The target is a PIN domain-containing protein from Pseudomonadota.

Target sequence: MKGYLLDTNYLIYLADPNANPTKKAEVLQDLALKLEDPETLLFLTPLIRYEVLRGVEWDNIEKLNTLKSALKAFQTIDINDDIADLARNLFRLDKANQKNGSKKVIEKYQFDMFHFATAKENDLEILSKDRDMTAIENLFKKI

Starting nanobody, numbered sequentially along the chain: QVQLVESGGGLVQPGRSLRLSCAASGYDDFIFLMAWYRQAPGKQRELVASILGRTKIKYADSVKGRFTISRDNGKNTVYLQMNSLKPEDTAVYYCNVNGMGYWGQGTQVTVSS

Backbone model:
């Protein structure tokens, strides 16, 4: 059994018909290979769902409903206290290591820390596009 | 939640054709990931064909050129057209969507003289 947590960019390239066609093709190829294993399981979280959907323009109801329907077809893992506690400690350690940080950078890493914590607590591999979890993994090693 | 019903299996002679159907219920919109798997007695379940979105189709080497996966965009139904059937195609055939962790009963395909 091999479980995957689909992160925000991976899902956007997969589900949005107007996504960059080269990156969409790469995501589709990657997923096709993983589906060769019939024990493959695909998950998301409410936080990933929030990140995917919050980017839709307020008055674009058709796009919102299209993406909502696409995301409904995946299994959902709830974010529990153990996940939140690990994400909190990743954030606190990262903040202690920074001398001077951007509010935008801190906010981006906060979501990635929850995704990492979810994957770690549930023994999942994160499927992401254009993101590298190595920095967060290195923080985890110091906890 | 989404429920899947496989149908269309049967007992056929080598060289004949069958068309399998997988109807998804409880989901009214487009399903992005649909795949057919099969399991012969004493063997592991294997991917037969997948269709991802509208454009990414993949076949196992053993069925390429003989089997065709397709979908009905107006209904959440995926098909597997199986031509030139061989005894080696004998198996229970299952569909799956979006990497779900459960499997139905499947549909038996038996190819024998």
């Amino acid at each position: 059994m091999k479980g995957y947590l689909l992160d925000t960019n991976y899902l956007i390239y997969l589900a949005d018909p107007n996504a960059n066609p080269t990156k969409k093709a790469e995501v589709l190829q990657d997923l096709a290979l993983k589906l060769e294993d019939p024990e493959t399981l695909l998950f998301l979280t409410p936080l990933i769902r929030y990140e995917v959907l919050r980017g839709v323009e307020w008055d674009n109801i058709e796009k919102l409903n299209t993406l909502k329907s696409a995301l409904k077809a995946f299994q959902t893992i709830d974010i529990n206290d153990d996940i939140a506690d690990l994400a909190r400690n990743l954030f606190r350690l990262d903040k202690a290591n920074q001398k001077n940080g951007s509010k935008k950078v801190i906010e981006k890493y906060q979501f990635d820390m929850f995704h990492f914590a979810t994957a770690k607590e549930n023994d999942l591999e994160i499927l992401s596009k254009d993101r590298d979890m190595t920095a967060i993994e290195n923080l985890f090693k110091k906890i | 939640q989404v429920q899947l019903v496989e149908s269309g299996g049967g007992l056929v002679q080598p060289g004949r054709s069958l068309r399998l159907s997988c109807a998804a219920s409880g989901y009214d919109d487009f399903i992005f990931l649909m795949a057919w798997y099969r399991q012969a007695p004493g063997k592991q379940r294997e991917l037969v064909a997948s269709i991802l979105g509208r454009t990414k189709i993949k076949y196992a080497d053993s069925v390429k050129g003989r089997f065709t996966i397709s979908r009905d965009n107006g209904k959440n139904t995926v098909y597997l057209q199986m031509n030139s059937l061989k005894p080696e195609d004998t198996a229970v055939y299952y569909c799956n969507v979006n990497g779900m962790g459960y499997w139905g009963q499947g549909t038996q395909v038996t190819v024998s003289s």

All structures and effects described here are predictions from a model, and none has been checked by experiment.

## Variant 1: p.Phe30Ala

The mutation p.Phe30Ala removes an aromatic ring from the binder's CDR1, at a position with no stable target contact. Relative to the starting design, the initial reference, it is predicted to be very harmful. The variant cannot be placed reliably on the target. Lost contacts do not explain this, although the ring may support the loop's shape.

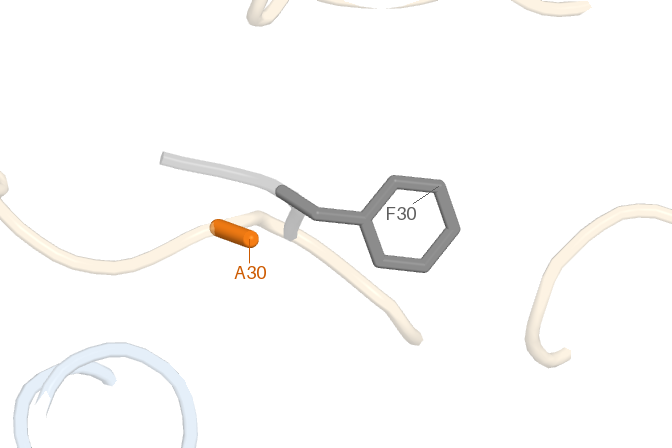
The site of p.Phe30Ala, overlaid on the reference pose, has no target residue near enough to draw; close-ups show old side chains in gray, new ones in orange and target residues in blue. In every panel, a dashed line is a polar contact in that particular model; the text follows the consensus of the predictions, so the two can differ.

## Variant 2: p.Leu33Phe

Binder Leu33, in CDR1, rests against target Leu31 and Phe74, and p.Leu33Phe enlarges it. The change is predicted to impair binding severely. No dependable binding mode emerges, suggesting that this hydrophobic site has too little room for a rigid ring.

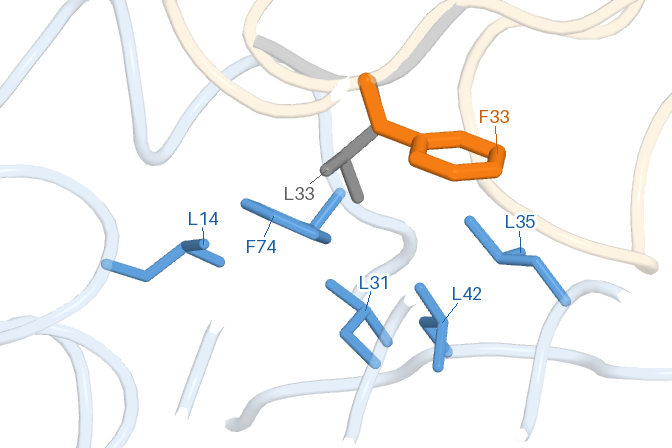
The p.Leu33Phe variant is overlaid on the reference pose, with target Leu31, Leu35 and Phe74 nearby.

## Variant 3: p.Lys56Thr

In CDR2, p.Lys56Thr replaces a long, charged side chain lying against target Leu28 and Gln29. This mutation is predicted to be helpful, and the variant becomes the reference. Thr56 retains only the Leu28 contact, while the binder shifts and its Asp29 gains a salt bridge to target Lys72. The benefit may owe more to this repositioning than to the threonine's own contact.

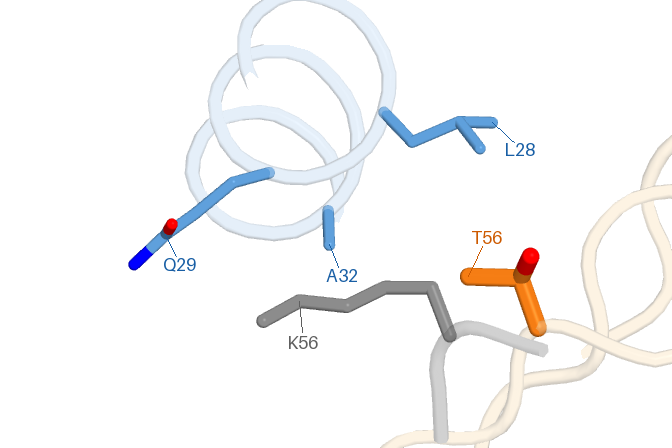
The p.Lys56Thr site is shown with target Leu28, Gln29 and Ala32.

## Variant 4: p.Lys58Leu

The binder's CDR2 residue Lys58 touches target Ala32 and Glu36, forming a salt bridge with the latter. Removing its charge through p.Lys58Leu is predicted to impair binding. The binder's position becomes uncertain, plausibly because leucine cannot pair with the glutamate.

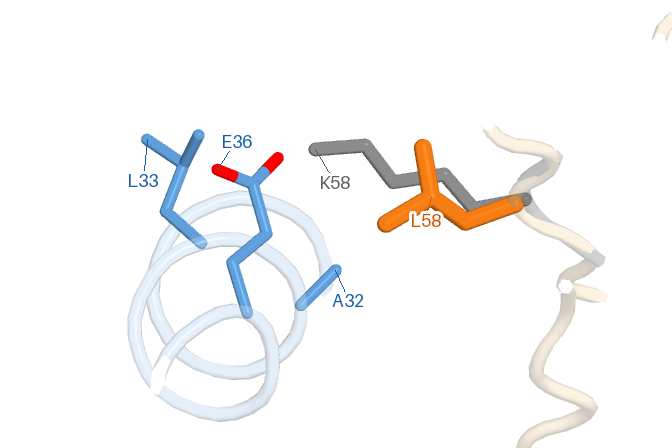
Target Ala32, Leu33 and Glu36 appear beside p.Lys58Leu, overlaid on the reference pose.

## Variant 5: p.Phe30Ala

Here p.Phe30Ala is made in the Thr56 background, where binder Phe30 grazes target Ser69. The mutation is predicted to be harmful, and the reference stands. Ala30 keeps that marginal contact, and binder Leu33 even gains one with target Leu35. The contacts therefore leave the loss unexplained, again hinting at a role within the loop.

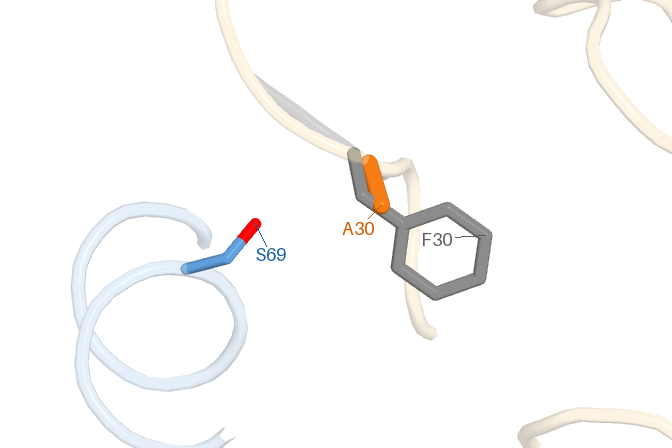
The p.Phe30Ala site is shown with target Ser69.

## Variant 6: p.Gly53Asn

With p.Gly53Asn, a side chain is added at a binder CDR2 position that has no lasting target contact. Binding is predicted to improve, so this variant, which retains Thr56, becomes the reference. Asn53 settles against target Leu28. It probably extends the interface over this helix while its polar amide remains compatible with water.

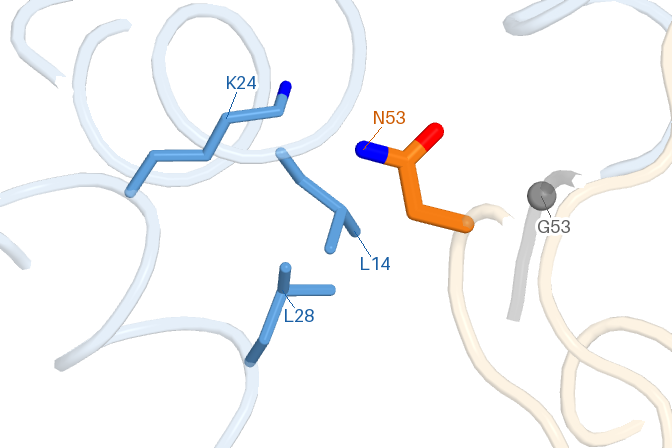
Target Leu14, Lys24 and Leu28 are drawn around p.Gly53Asn.

## Variant 7: p.Phe30Gln

Binder Phe30, still only brushing target Ser69, is exchanged for a flexible polar residue in p.Phe30Gln. The substitution is predicted to be harmful. Gln30 makes faint contacts with target Ser69 and Ala73. Since neither alanine nor glutamine matches phenylalanine, the ring itself may be what the loop needs.

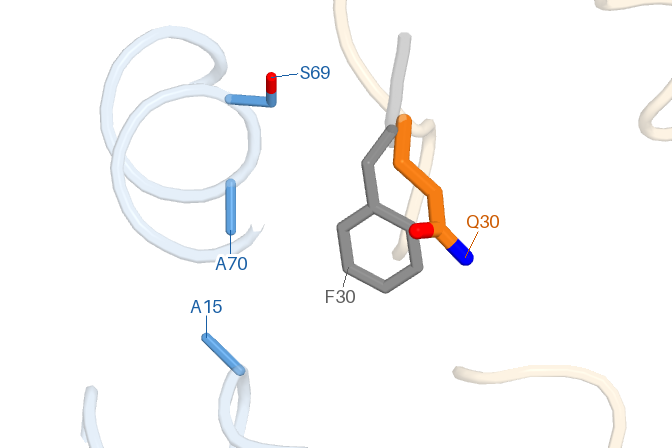
The p.Phe30Gln site is shown with target Ala15, Ser69 and Ala70.

## Variant 8: p.Leu52Tyr

The mutation p.Leu52Tyr alters a binder CDR2 residue nestled among target Leu28, Leu31, Ala32 and Leu35. It is predicted to impair binding greatly. The model finds no convincing placement for the variant. A bulky ring with a polar hydroxyl probably fits poorly against this aliphatic helix face.

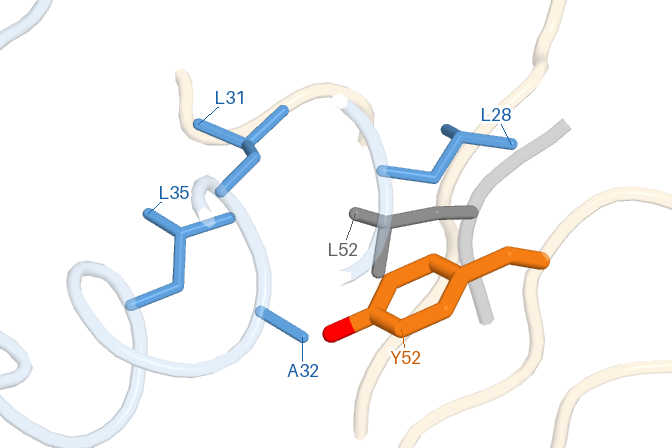
Target Leu28, Leu31, Ala32 and Leu35 are drawn around p.Leu52Tyr.

## Variant 9: p.Asn53Ile

Binder Asn53 lies against target Leu28, and p.Asn53Ile makes it hydrophobic. The effect is predicted to be very harmful, with no reliable arrangement of the complex. Although a neighbouring leucine might seem to favor isoleucine, glycine and asparagine both tolerate backbone conformations that β-branched residues resist. The CDR2 turn may require such a conformation.

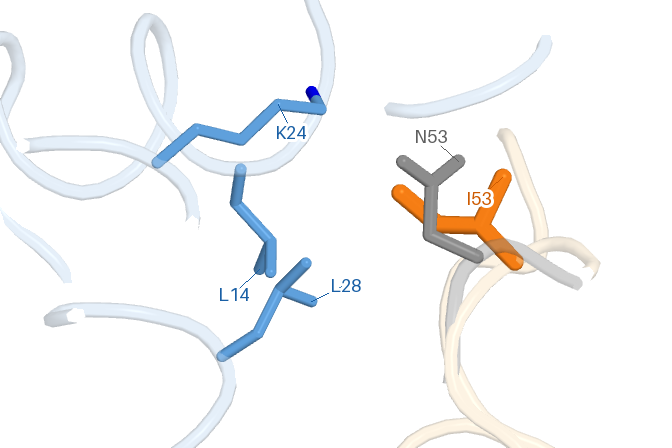
The p.Asn53Ile variant is overlaid on the reference pose, near target Leu14, Lys24 and Leu28.

## Variant 10: p.Tyr27His

In the current reference, the binder's CDR1 residue Tyr27 only skims target Lys72. The smaller ring introduced by p.Tyr27His is predicted to impair binding. Binder His27 and Met100 now reach target Ala73, and binder Leu33 trades target Phe74 for Leu35. Meanwhile, binder Leu52 loses target Leu35, and binder Gly99 loses its backbone hydrogen bond to target Leu42. These distant losses may outweigh the gains.

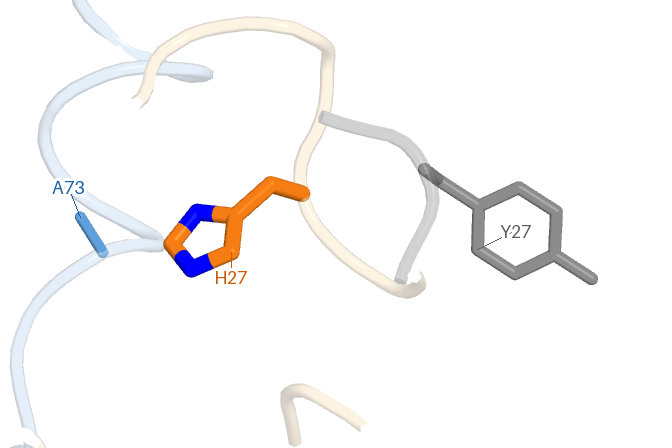
The p.Tyr27His site is shown with target Ala73, the reference binder overlaid on the new pose.

## Variant 11: p.Phe32Gly

Binder Phe32, in CDR1, contacts target Leu14 and Ala15, and p.Phe32Gly deletes its side chain. This is predicted to be highly harmful. The binder no longer adopts a well-defined position, probably because glycine leaves a hydrophobic patch uncovered and makes the loop more flexible.

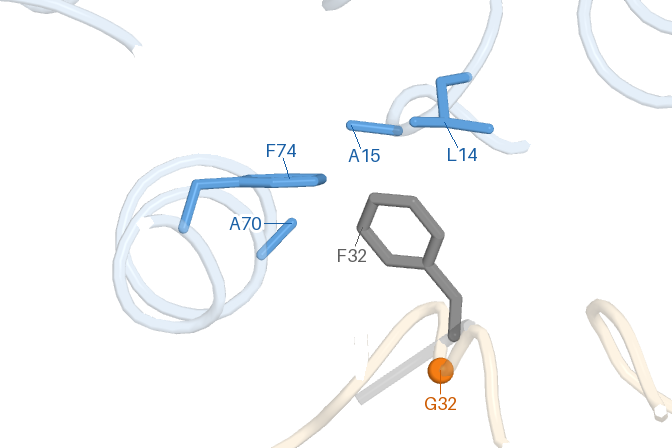
Target Leu14, Ala15, Ala70 and Phe74 are drawn around p.Phe32Gly.

## Variant 12: p.Asn98Val

In CDR3, p.Asn98Val puts a branched hydrocarbon in place of an amide that touches target Ala73 and Phe74. Binding is predicted to be impaired. Val98 contacts target Leu35 instead of either former partner, which suggests that the new hydrophobic contact is a poor exchange.

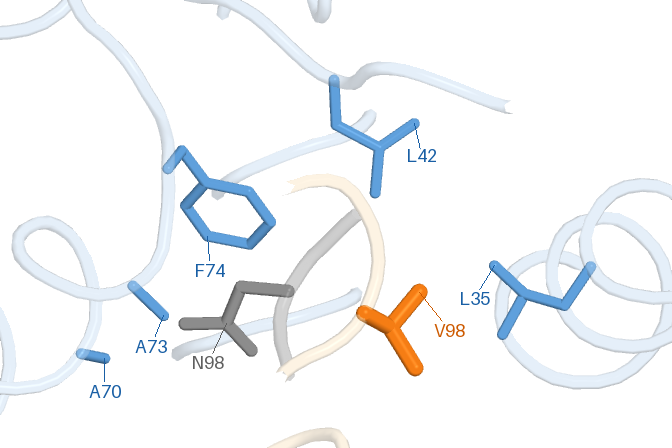
The p.Asn98Val site is shown with target Leu35, Ala73 and Phe74.

## Variant 13: p.Asn98Ile

The mutation p.Asn98Ile places a larger branched residue at the same binder position, beside target Ala73 and Phe74. It too is predicted to be harmful. Ile98 likewise switches to target Leu35, and binder Leu52 loses its own contact with that residue. Asparagine's shape or polarity seems better suited to this site than either β-branched replacement.

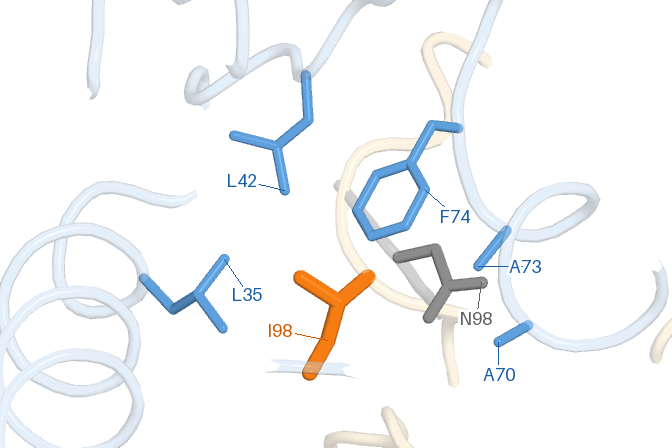
Target Leu35, Ala73 and Phe74 are drawn around p.Asn98Ile.

## Variant 14: p.Tyr27Ser

Binder Tyr27, with its glancing contact to target Lys72, loses its ring in p.Tyr27Ser. The change is predicted to impair binding. Ser27 has no persistent partner on the target. Together with the histidine result, this suggests that a large aromatic residue contributes more here than its sparse contacts imply.

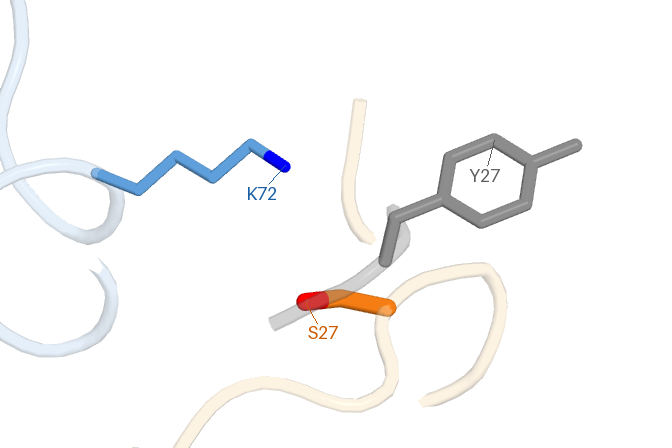
The p.Tyr27Ser site is shown with target Lys72.

## Variant 15: p.Phe32Tyr

A single hydroxyl is added by p.Phe32Tyr to the binder ring that sits against target Leu14 and Ala15. The mutation is predicted to be very harmful. The binder takes up a different pose, with Tyr32 against target Leu14, Leu28, Leu31 and Phe74. The original site may be unable to accommodate a polar tip, and the broader contacts evidently do not compensate.

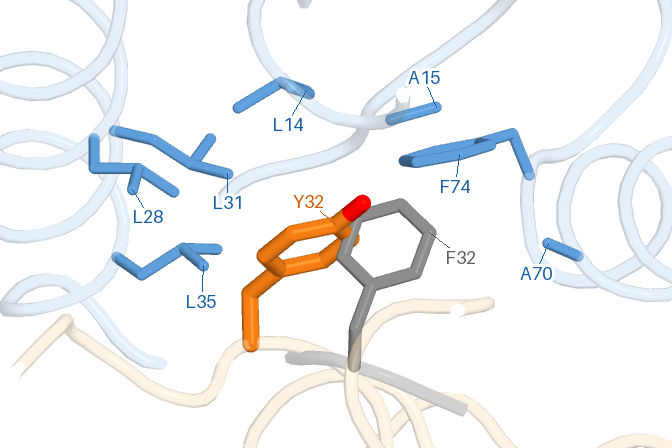
Target Leu14, Leu28, Leu31 and Phe74 are among the residues drawn around p.Phe32Tyr.

## Variant 16: p.Arg54Gly

The binder's CDR2 residue Arg54 has no consistent target contact, and p.Arg54Gly removes its side chain. This is predicted to improve binding, and the variant becomes the reference, carrying Asn53 and Thr56 forward. Gly54 also lacks a stable partner, so contacts do not account for the gain. Glycine may ease the turn, or the loss of charge may help.

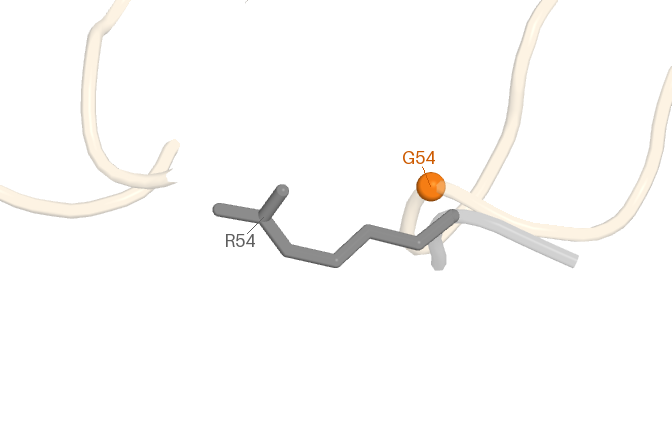
The p.Arg54Gly site is shown, with no target residue near enough to draw.

## Variant 17: p.Leu52Lys

The mutation p.Leu52Lys brings a charge to the binder position bordered by target Leu28, Leu31, Ala32 and Leu35. It is predicted to impair binding severely, leaving no credible placement. Burying an unpaired charge is costly, and, with the tyrosine result, this points to a need for a compact, nonpolar side chain.

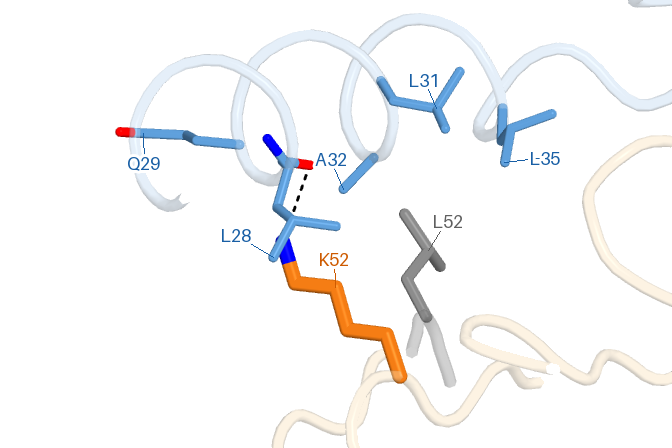
Target Leu28, Leu31, Ala32 and Leu35 are shown beside p.Leu52Lys.

## Variant 18: p.Lys58Leu

In the current background, p.Lys58Leu again replaces the binder lysine that touches target Ala32 and pairs with Glu36. The mutation is predicted to be harmful. Leu58 keeps only the Ala32 contact, while binder Tyr27, Phe32 and Leu52 lose target Ala73, Ala70 and Ala32, respectively. The salt bridge may thus help to position the whole binder.

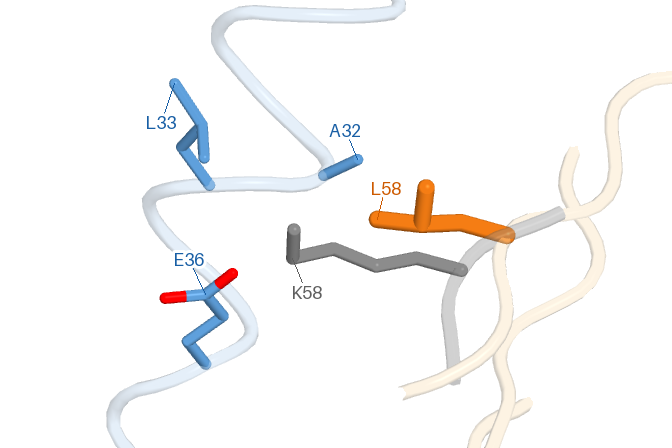
The p.Lys58Leu site is shown with target Ala32, Leu33 and Glu36.

## The resulting design

The best design is variant 16, p.Gly53Asn/p.Arg54Gly/p.Lys56Thr, with all three mutations in CDR2. It is predicted to bind far better than the starting nanobody, although the modelled interface is only moderately certain.

Final sequence: QVQLVESGGGLVQPGRSLRLSCAASGYDDFIFLMAWYRQAPGKQRELVASILNGTTIKYADSVKGRFTISRDNGKNTVYLQMNSLKPEDTAVYYCNVNGMGYWGQGTQVTVSS

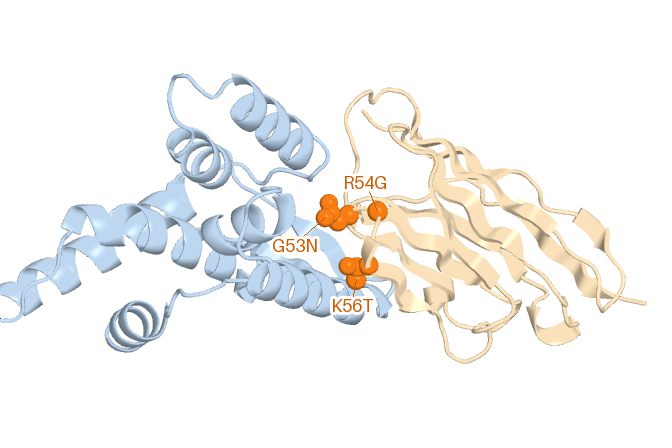
The final complex shows the target in pale blue, the binder in pale orange and the side chains changed by p.Gly53Asn/p.Arg54Gly/p.Lys56Thr as orange spheres.

The predictions favor closely fitting nonpolar residues at the core: binder Leu52 against the target helix from Leu28 to Leu35, Leu33 against target Leu31 and Phe74, and Phe32 against target Ala15 and Ala70. Around them, binder Lys58 pairs with target Glu36, and binder Asp29 with target Lys72. Binder Tyr27 and Asn98 meet target Ala73, and binder Gly99 hydrogen-bonds through its backbone to target Leu42 and Gln75. The binder's framework residues Tyr37, Arg45, Leu47 and Trp103 cover target Leu35, Glu36 and Pro38, but are not varied.

On the binder, the predictions also favor aromatic residues at positions 27 and 30, specifically tyrosine and phenylalanine, small polar Asn53 and Thr56 beside target Leu28, and glycine at 54. They disfavor extra bulk or polarity in the core, loss of the Phe32 ring or the Lys58 charge, and β-branched hydrophobic residues at positions 53 and 98.